# Antibody recognition of the sulfurtransferase TusA

The target is the archaeal sulfurtransferase TusA: MEKLDVRGKVCPLPLFYAKRKISEMEPGEELEVITDDQTAKETIPKWSKIHDQEVVSIEDEDDFIRIRIRKRK

The starting antibody Fv, numbered sequentially along each chain, is: VH: EVQLQESGAELVRPGTSVKMSCKAAGYTFTSYDMGWVKQRPGHGLEWIGDIYPGTGSTNYNEKFKGKATLTADTSSSTAYMQLSSLTSEDSALYYCAREDEYPTDAYDYWGQGTLVTVSA VL: DIVMTQSPASLSASVGETVTITCRASENIYFMLTWYQQKQGKSPQLLVYNANFLDEGVPSRFSGSGSGTQFSLKINSLQPEDFGSYYCQHGKDLPFTFGTGTKLEIK

In silico complex, binder last:
């Protein structure tokens, strides 16, 4: 399980860092992204699906969003 | 050096099909999406669709569903596009282009284009 | 589909001038905008990605800016090799539509 905390970052940085982390991972590994940017809640899952990654879950917490992605390719 | 070499010009009749190729070199073919783009004078660039050769997964612009079929042959590192039921509207220059997911998330290398002319 | 509209459609300028080309999206595309340059008779080439990052080897006289629905490409001190057509493209949703294009011609 890889983890990426991008709270305090705003568009485009959360997605940019998520892409970078995913590029360093092996297929089958999971990434947990923590963000407080509502734009990232839409853009990270959308980008992941378009690029054939699996969006495992999107969980709203009180002050942040937890997004889990499994690298498929 | 990344290179995309497209097949030669085609002169074809209406109602027929044509299949063009895009041979990739200088990178791992199965690890990058390959996009296809149409260009006609006065119409700019139109996105047709893409294929991920590693899995064969495709996305199509709805405008080109039923018109274009994207395939890939991993053993020859070659992507293909077939256009069916050709009309004069299909006369155009067709590019293949490699998408780099990181850092650019854009088409960073393009083929030279395949000219298709549909003539009665 | 997201409609990408460029202006101006064509532009004449002299070497050494500064020009700005704009691209408008019909809905919010965040930062997901790419600029391509196409010289006469050649394939498009990547110029700017993610709205404001220059591709490797692109001269610093090029700059991209904007977010949301309004984007610009600025070319400072035009050089002879900068003349040609420029296209934007969004990467937000399928289909990944291109802009209408801007042709930059030498005066």
């Amino acid at each position: 399980m890889e983890k990426l905390d991008v709270r305090g970052k705003v568009c485009p940085l959360p997605l940019f860092y998520a892409k970078r982390k995913i590029s360093e991972m092996e297929p089958g590994e999971e990434l947990e992204v923590i963000t407080d940017d509502q734009t990232a809640k839409e853009t990270i899952p959308k980008w992941s699906k378009i690029h054939d990654q699996e969006v495992v879950s999107i969980e709203d917490e009180d002050d942040f969003i937890r997004i889990r992605i499994r690298k498929r390719k | 050096e990344v290179q995309l070499q497209e097949s030669g010009a085609e002169l074809v009749r209406p109602g027929t099909s044509v299949k063009m190729s895009c041979k990739a070199a200088g990178y791992t073919f199965t690890s990058y999406d390959m996009g296809w783009v149409k260009q006609r004078p006065g119409h700019g660039l139109e996105w047709i669709g893409d294929i991920y050769p590693g899995t064969g997964s495709t996305n199509y612009n709805e405008k080109f569903k039923g018109k274009a079929t994207l395939t890939a042959d991993t053993s020859s590192s070659t992507a293909y596009m077939q256009l069916s039921s050709l009309t004069s509207e299909d006369s155009a220059l067709y590019y293949c282009a490699r998408e780099d997911e990181y850092p650019t998330d854009a088409y960073d290398y393009w083929g030279q284009g395949t000219l298709v002319t549909v003539s009665a | 589909d997201i409609v990408m509209t460029q202006s101006p459609a064509s532009l004449s300028a002299s070497v050494g001038e500064t020009v700005t080309i704009t691209c408008r999206a019909s809905e919010n595309i965040y930062f997901m905008l790419t600029w391509y340059q196409q010289k006469q008779g050649k394939s498009p080439q990547l110029l700017v990605y993610n709205a404001n990052f220059l591709d490797e080897g692109v001269p610093s006289r090029f700059s991209g800016s904007g977010s949301g629905t309004q984007f610009s490409l600025k070319i400072n001190s035009l050089q002879p090799e900068d003349f040609g057509s420029y296209y934007c493209q969004h990467g937000k949703d399928l289909p990944f539509t291109f802009g209408t294009g801007t042709k930059l011609e030498i005066k």

All structures and effects described here come from computational predictions of the interface, not from measurements.

## 1. Heavy E99L

Heavy E99, in CDR-H3, hydrogen-bonds to target H51. With leucine in its place, the modelled interaction gets stronger, and the mutant becomes the parent.

L99 packs against H51, while heavy E101 trades its salt bridge with target K73 for a hydrogen bond to target Q53. A nonpolar side chain may suit this site because it avoids the cost of stripping water from a charge.

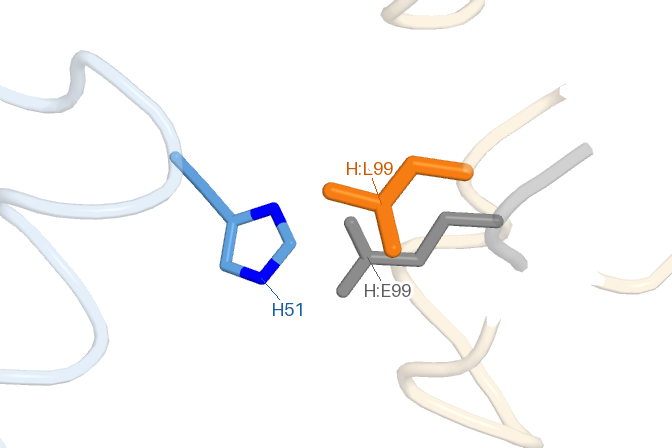
Heavy E99L beside target H51, with the old side chain in gray, the new one in orange and the target in blue. Only one of the repeated predictions is pictured each time, with dashes for its possible hydrogen bonds; the description keeps to bonds found in a majority of the models.

## 2. Light F96L

Light F96, in CDR-L3, rests against target I50. The leucine mutant comes out behind in the prediction.

L96 makes no lasting contact with the target. It is still hydrophobic, but apparently lacks the ring's reach.

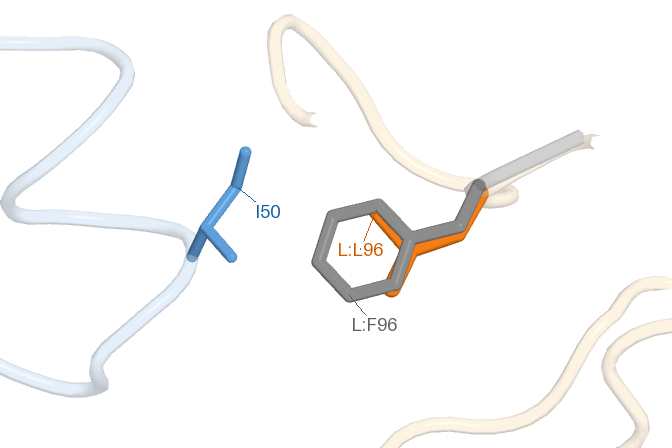
Light F96L with target I50.

## 3. Light G91L

Light G91, also in CDR-L3, only grazes target I50. Leucine here is disfavored by the calculation.

The added side chain finds no stable partner on the target, and heavy L99 and D105 lose contacts with target H51. The bulk may be displacing the neighboring CDR-H3.

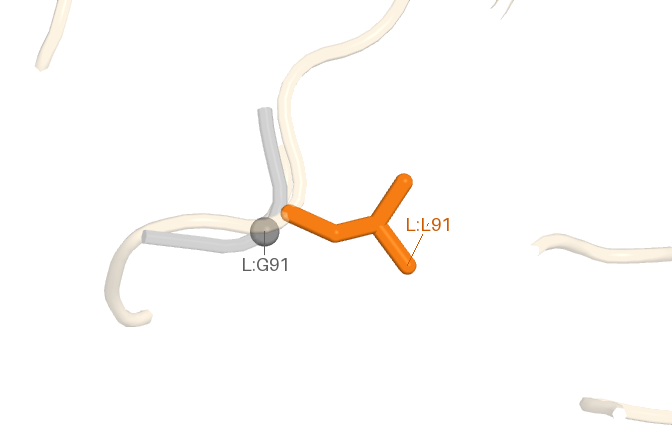
Light G91L, with no target residue near enough to draw.

## 4. Light Y30R

Light Y30, in CDR-L1, lies against target C11, T39, E42 and T43 and hydrogen-bonds to E42. Predicted binding is much weaker with arginine.

The mutant cannot be placed on the target with confidence, so its contacts are unknown. Arginine could in principle pair with E42, but a flexible chain is probably a poor substitute for the broad ring.

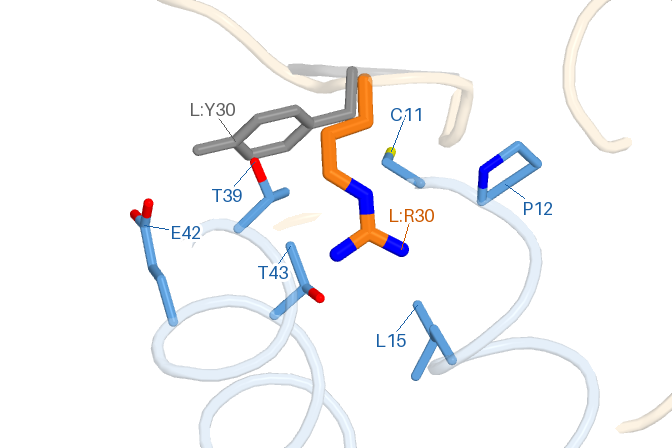
Light Y30R laid onto the parent's pose, with target C11, P12, L15, T39, E42 and T43.

## 5. Light F31E

Next in CDR-L1, light F31 covers target C11, P12 and L15. Glutamate leaves the prediction essentially unchanged, so the parent is retained.

E31 keeps only the contact with P12. That the lost packing costs so little suggests this nonpolar patch contributes less than its appearance implies.

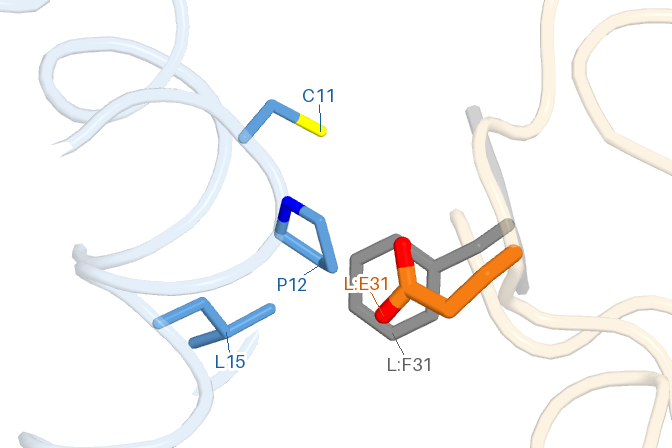
Light F31E with target C11, P12 and L15.

## 6. Light K92W

Light K92, in CDR-L3, forms a salt bridge with target E42. With tryptophan, the modelled interaction gets much stronger, and this mutation is carried forward.

W92 spreads across target E42, T43 and K46. Its large ring probably buries more helical surface than lysine, and it removes a positive charge near K46. CDR-H3 adjusts too: heavy E101 regains its salt bridge with target K73 and adds a backbone hydrogen bond to target K19, while heavy L99 eases away from target H51.

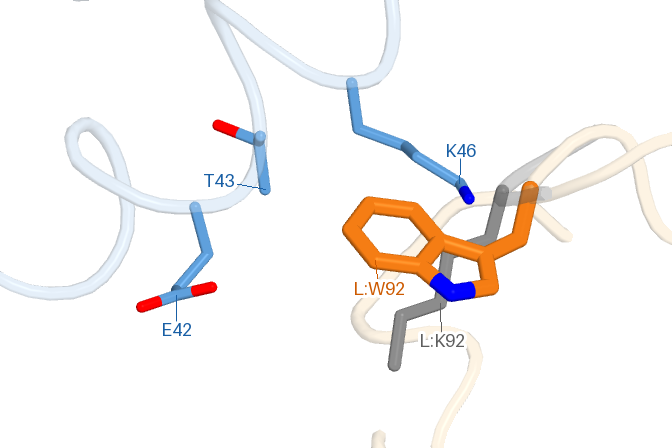
Light K92W with target E42, T43 and K46.

## 7. Heavy M34I

Heavy M34, in CDR-H1, has no persistent contact with the target. The predicted effect of isoleucine is neutral, and methionine stays.

I34 does not engage the target either, as expected for a conservative exchange outside the binding surface.

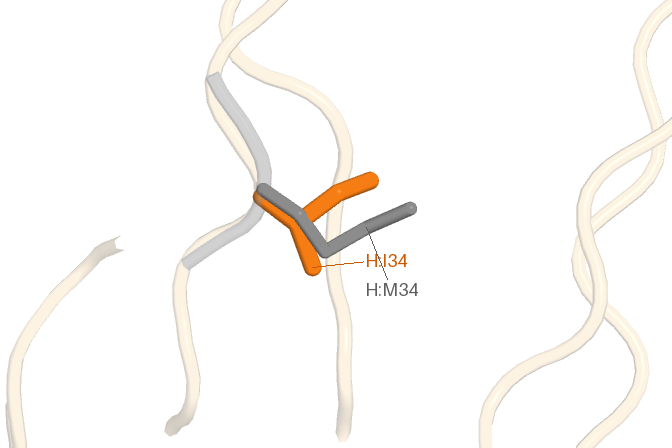
Heavy M34I, with no target residue within drawing range.

## 8. Heavy Y52N

Heavy Y52, in CDR-H2, lies against K73, the target's last residue. For the asparagine mutant, predicted binding is weaker.

N52 no longer holds a contact with the target. An aromatic face can support both the hydrocarbon stem and the charge of a lysine, which a short amide is unlikely to match.

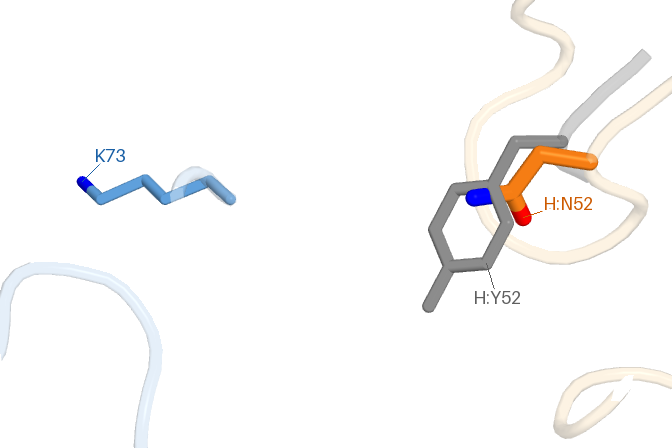
Heavy Y52N with target K73.

## 9. Light F31Y

In the current parent, light F31 touches target C11, P12, L15 and T43. Tyrosine comes out level in the prediction and is not adopted.

Y31 retains C11 and P12 but releases the others. As with glutamate, a smaller footprint here carries no evident penalty.

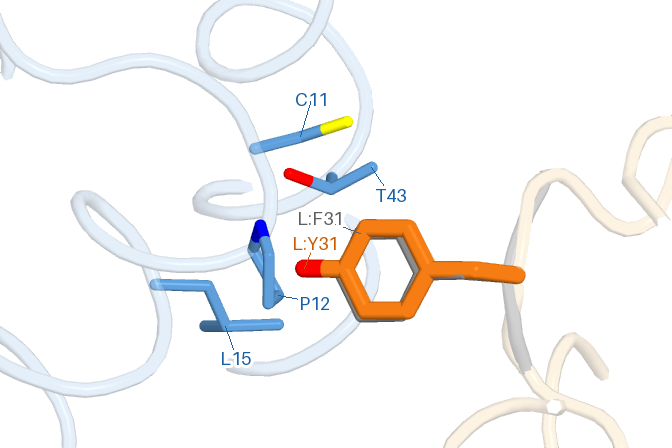
Light F31Y with target C11, P12, L15 and T43.

## 10. Heavy P103D

Heavy P103, in CDR-H3, sits against target F16. Aspartate is favored by the calculation, giving a new parent.

D103 only brushes target K19, but the loop around it resettles. Heavy Y102 moves from target F16 and R20 to I22 and S23, and heavy E101 gains a backbone hydrogen bond to target W47. The benefit may come from relieving proline's backbone constraint, from placing negative charge near K19, or from both.

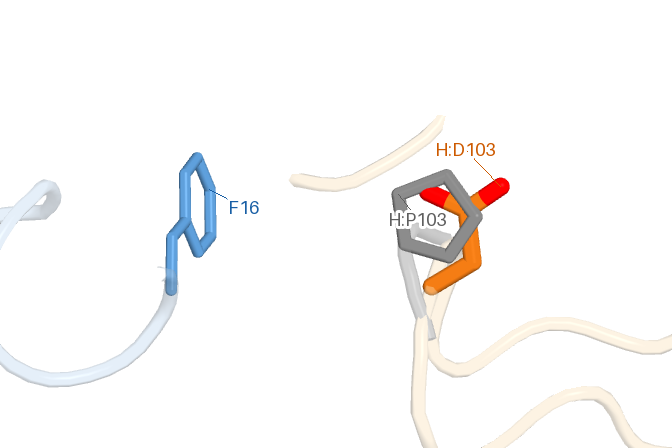
Heavy P103D with target F16.

## 11. Heavy L99Q

Heavy L99 now makes only marginal contact with target H51. Glutamine has a strongly negative predicted effect.

Q99 is just as marginal a contact, but heavy E101 loses its backbone hydrogen bonds to target K19 and W47, along with its packing on W47. Leucine therefore seems to act indirectly, by supporting the shape of CDR-H3.

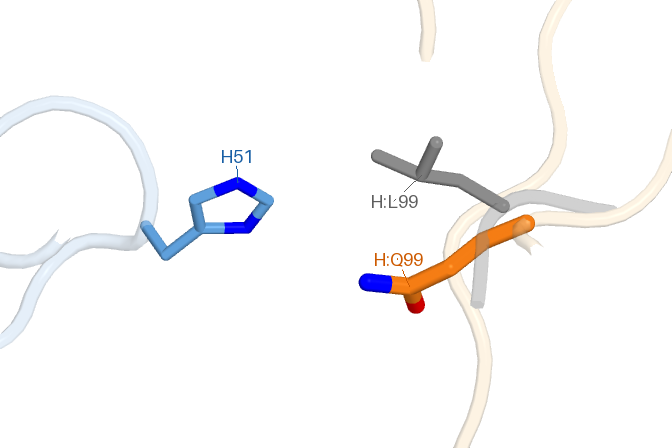
Heavy L99Q with target H51.

## 12. Light F31M

Light F31 at this stage contacts target C11, P12, L15 and F16. With methionine, the modelled interaction gets weaker.

M31 keeps only C11. Light N50 also loses target F16, and heavy E101 and Y102 lose contacts with target K19. These wider shifts may matter, but the contacts do not clearly explain why methionine suffers when glutamate and tyrosine, tested on earlier parents, did not.

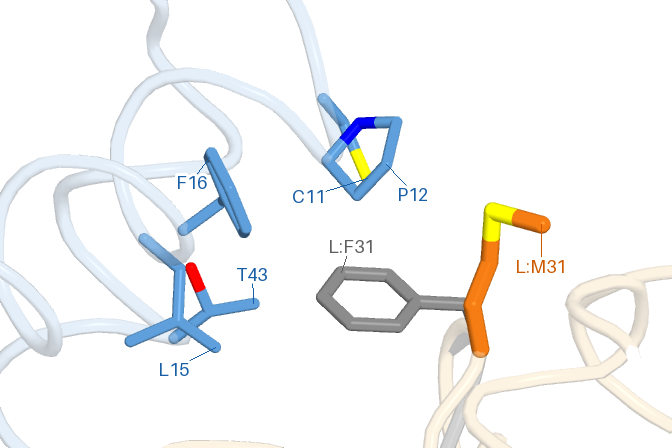
Light F31M with target C11, P12, L15, F16 and T43.

## 13. Heavy L99E

This mutation restores the starting glutamate in place of heavy L99, which skims target H51. The mutant comes out far behind in the prediction.

E99 does not recover its original hydrogen bond, and heavy E101 loses the same contacts with target K19 and W47 as in the glutamine mutant. Since the amide and the acid fare alike, polarity is a likelier cause than charge alone.

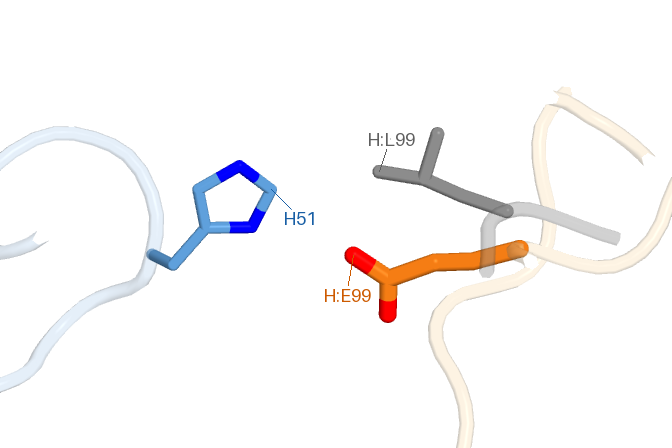
Heavy L99E with target H51.

## 14. Heavy D103E

Heavy D103 lies at the edge of contact with target K19. Lengthening it to glutamate makes no appreciable predicted difference, and aspartate stays.

E103 is similarly peripheral, although heavy Y102 gains a backbone hydrogen bond to K19. The position seems to accept either acid without needing a precise fit.

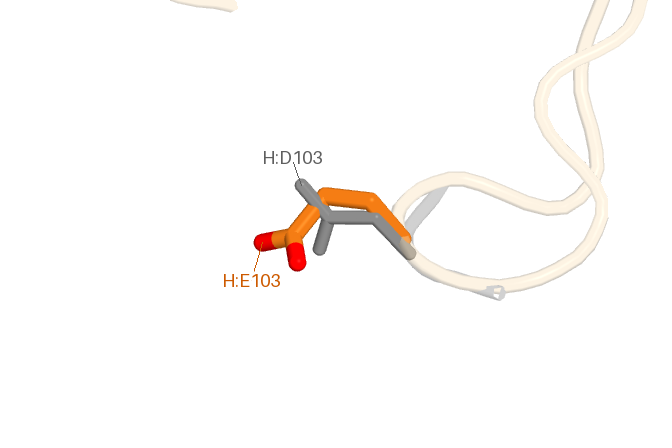
Heavy D103E, with no target residue close enough to show.

## 15. Heavy L99S

Serine replaces heavy L99 and its light contact with target H51. The calculation strongly disfavors the mutant.

S99 has no sustained target contact. Heavy D105 loses its salt bridge with target K19, and light F31 leaves target F16. Like glutamine and glutamate, serine presumably fails to provide the nonpolar support that leucine gives the loop.

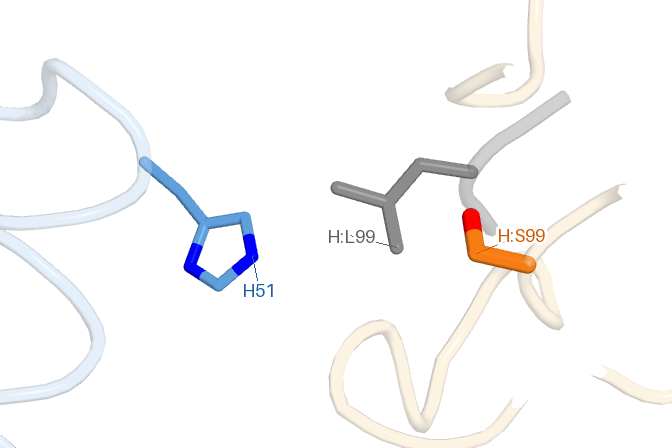
Heavy L99S with target H51.

## 16. Heavy D105N

Heavy D105, in CDR-H3, forms a salt bridge with target K19 and a hydrogen bond to target W47. Predicted binding is far weaker with asparagine.

N105 hydrogen-bonds to target H51 instead, and light F31, N50 and F53 all lose target F16. Asparagine nearly matches aspartate in shape, which points to the carboxylate as the important feature.

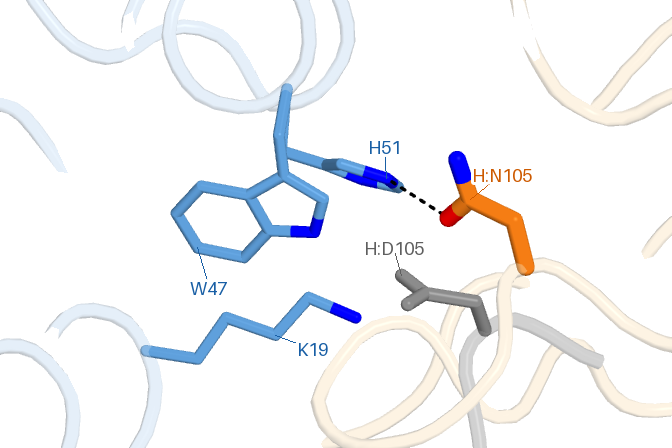
Heavy D105N with target K19, W47 and H51.

## 17. Heavy D105Y

Tyrosine takes the place of the same heavy D105, the partner of target K19 and W47. The predicted effect is large and negative.

Y105 packs against target L15, W47 and H51, but the salt bridge is gone, and heavy Y102 loses target K19 and I22. Added packing apparently cannot replace the charged anchor.

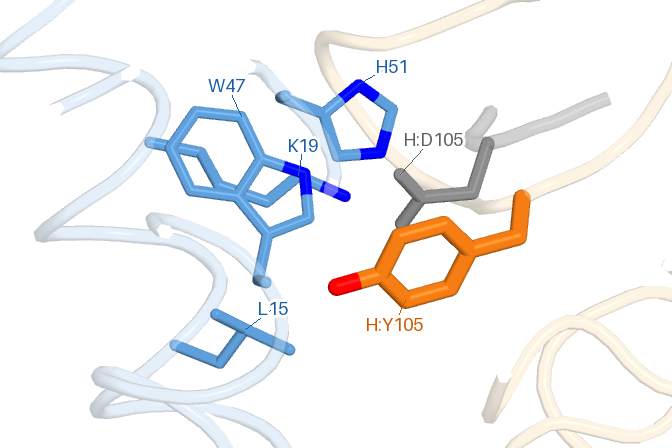
Heavy D105Y with target L15, K19, W47 and H51.

## What TusA wants from a binder

The best design combines heavy E99L/P103D with light K92W. It comes out far ahead of the starting antibody in the prediction, with a confidently modelled interface.

Its sequence is: VH: EVQLQESGAELVRPGTSVKMSCKAAGYTFTSYDMGWVKQRPGHGLEWIGDIYPGTGSTNYNEKFKGKATLTADTSSSTAYMQLSSLTSEDSALYYCARLDEYDTDAYDYWGQGTLVTVSA VL: DIVMTQSPASLSASVGETVTITCRASENIYFMLTWYQQKQGKSPQLLVYNANFLDEGVPSRFSGSGSGTQFSLKINSLQPEDFGSYYCQHGWDLPFTFGTGTKLEIK

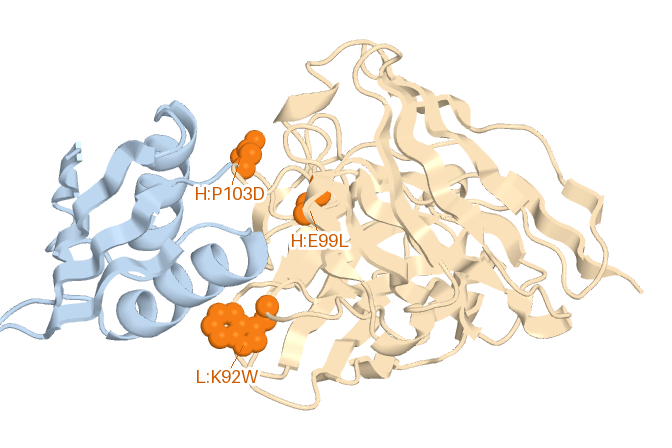
The final complex, with the target in pale blue, the antibody in pale orange and the mutated side chains as orange spheres.

Around target K19, W47 and H51, the predictions favor an acidic, well-supported CDR-H3. Heavy D105 supplies a carboxylate for K19 and W47, and heavy E101 links these residues to target K73, with heavy Y102 packed alongside. Heavy position 99 does best with leucine, despite little direct contact, while heavy position 103 prefers aspartate to proline and accepts glutamate equally.

Elsewhere, the predictions favor aromatic side chains: light Y30 and W92 on the target helix around E42 and T43, light F96 on target I50, and heavy Y52 on target K73. Light position 31, over target C11 and P12, is more permissive, though methionine is disfavored.

The calculations argue against polar residues at heavy 99, loss of the charge at heavy 105, added bulk at light 91, and giving up the rings at light 30, light 96 or heavy 52.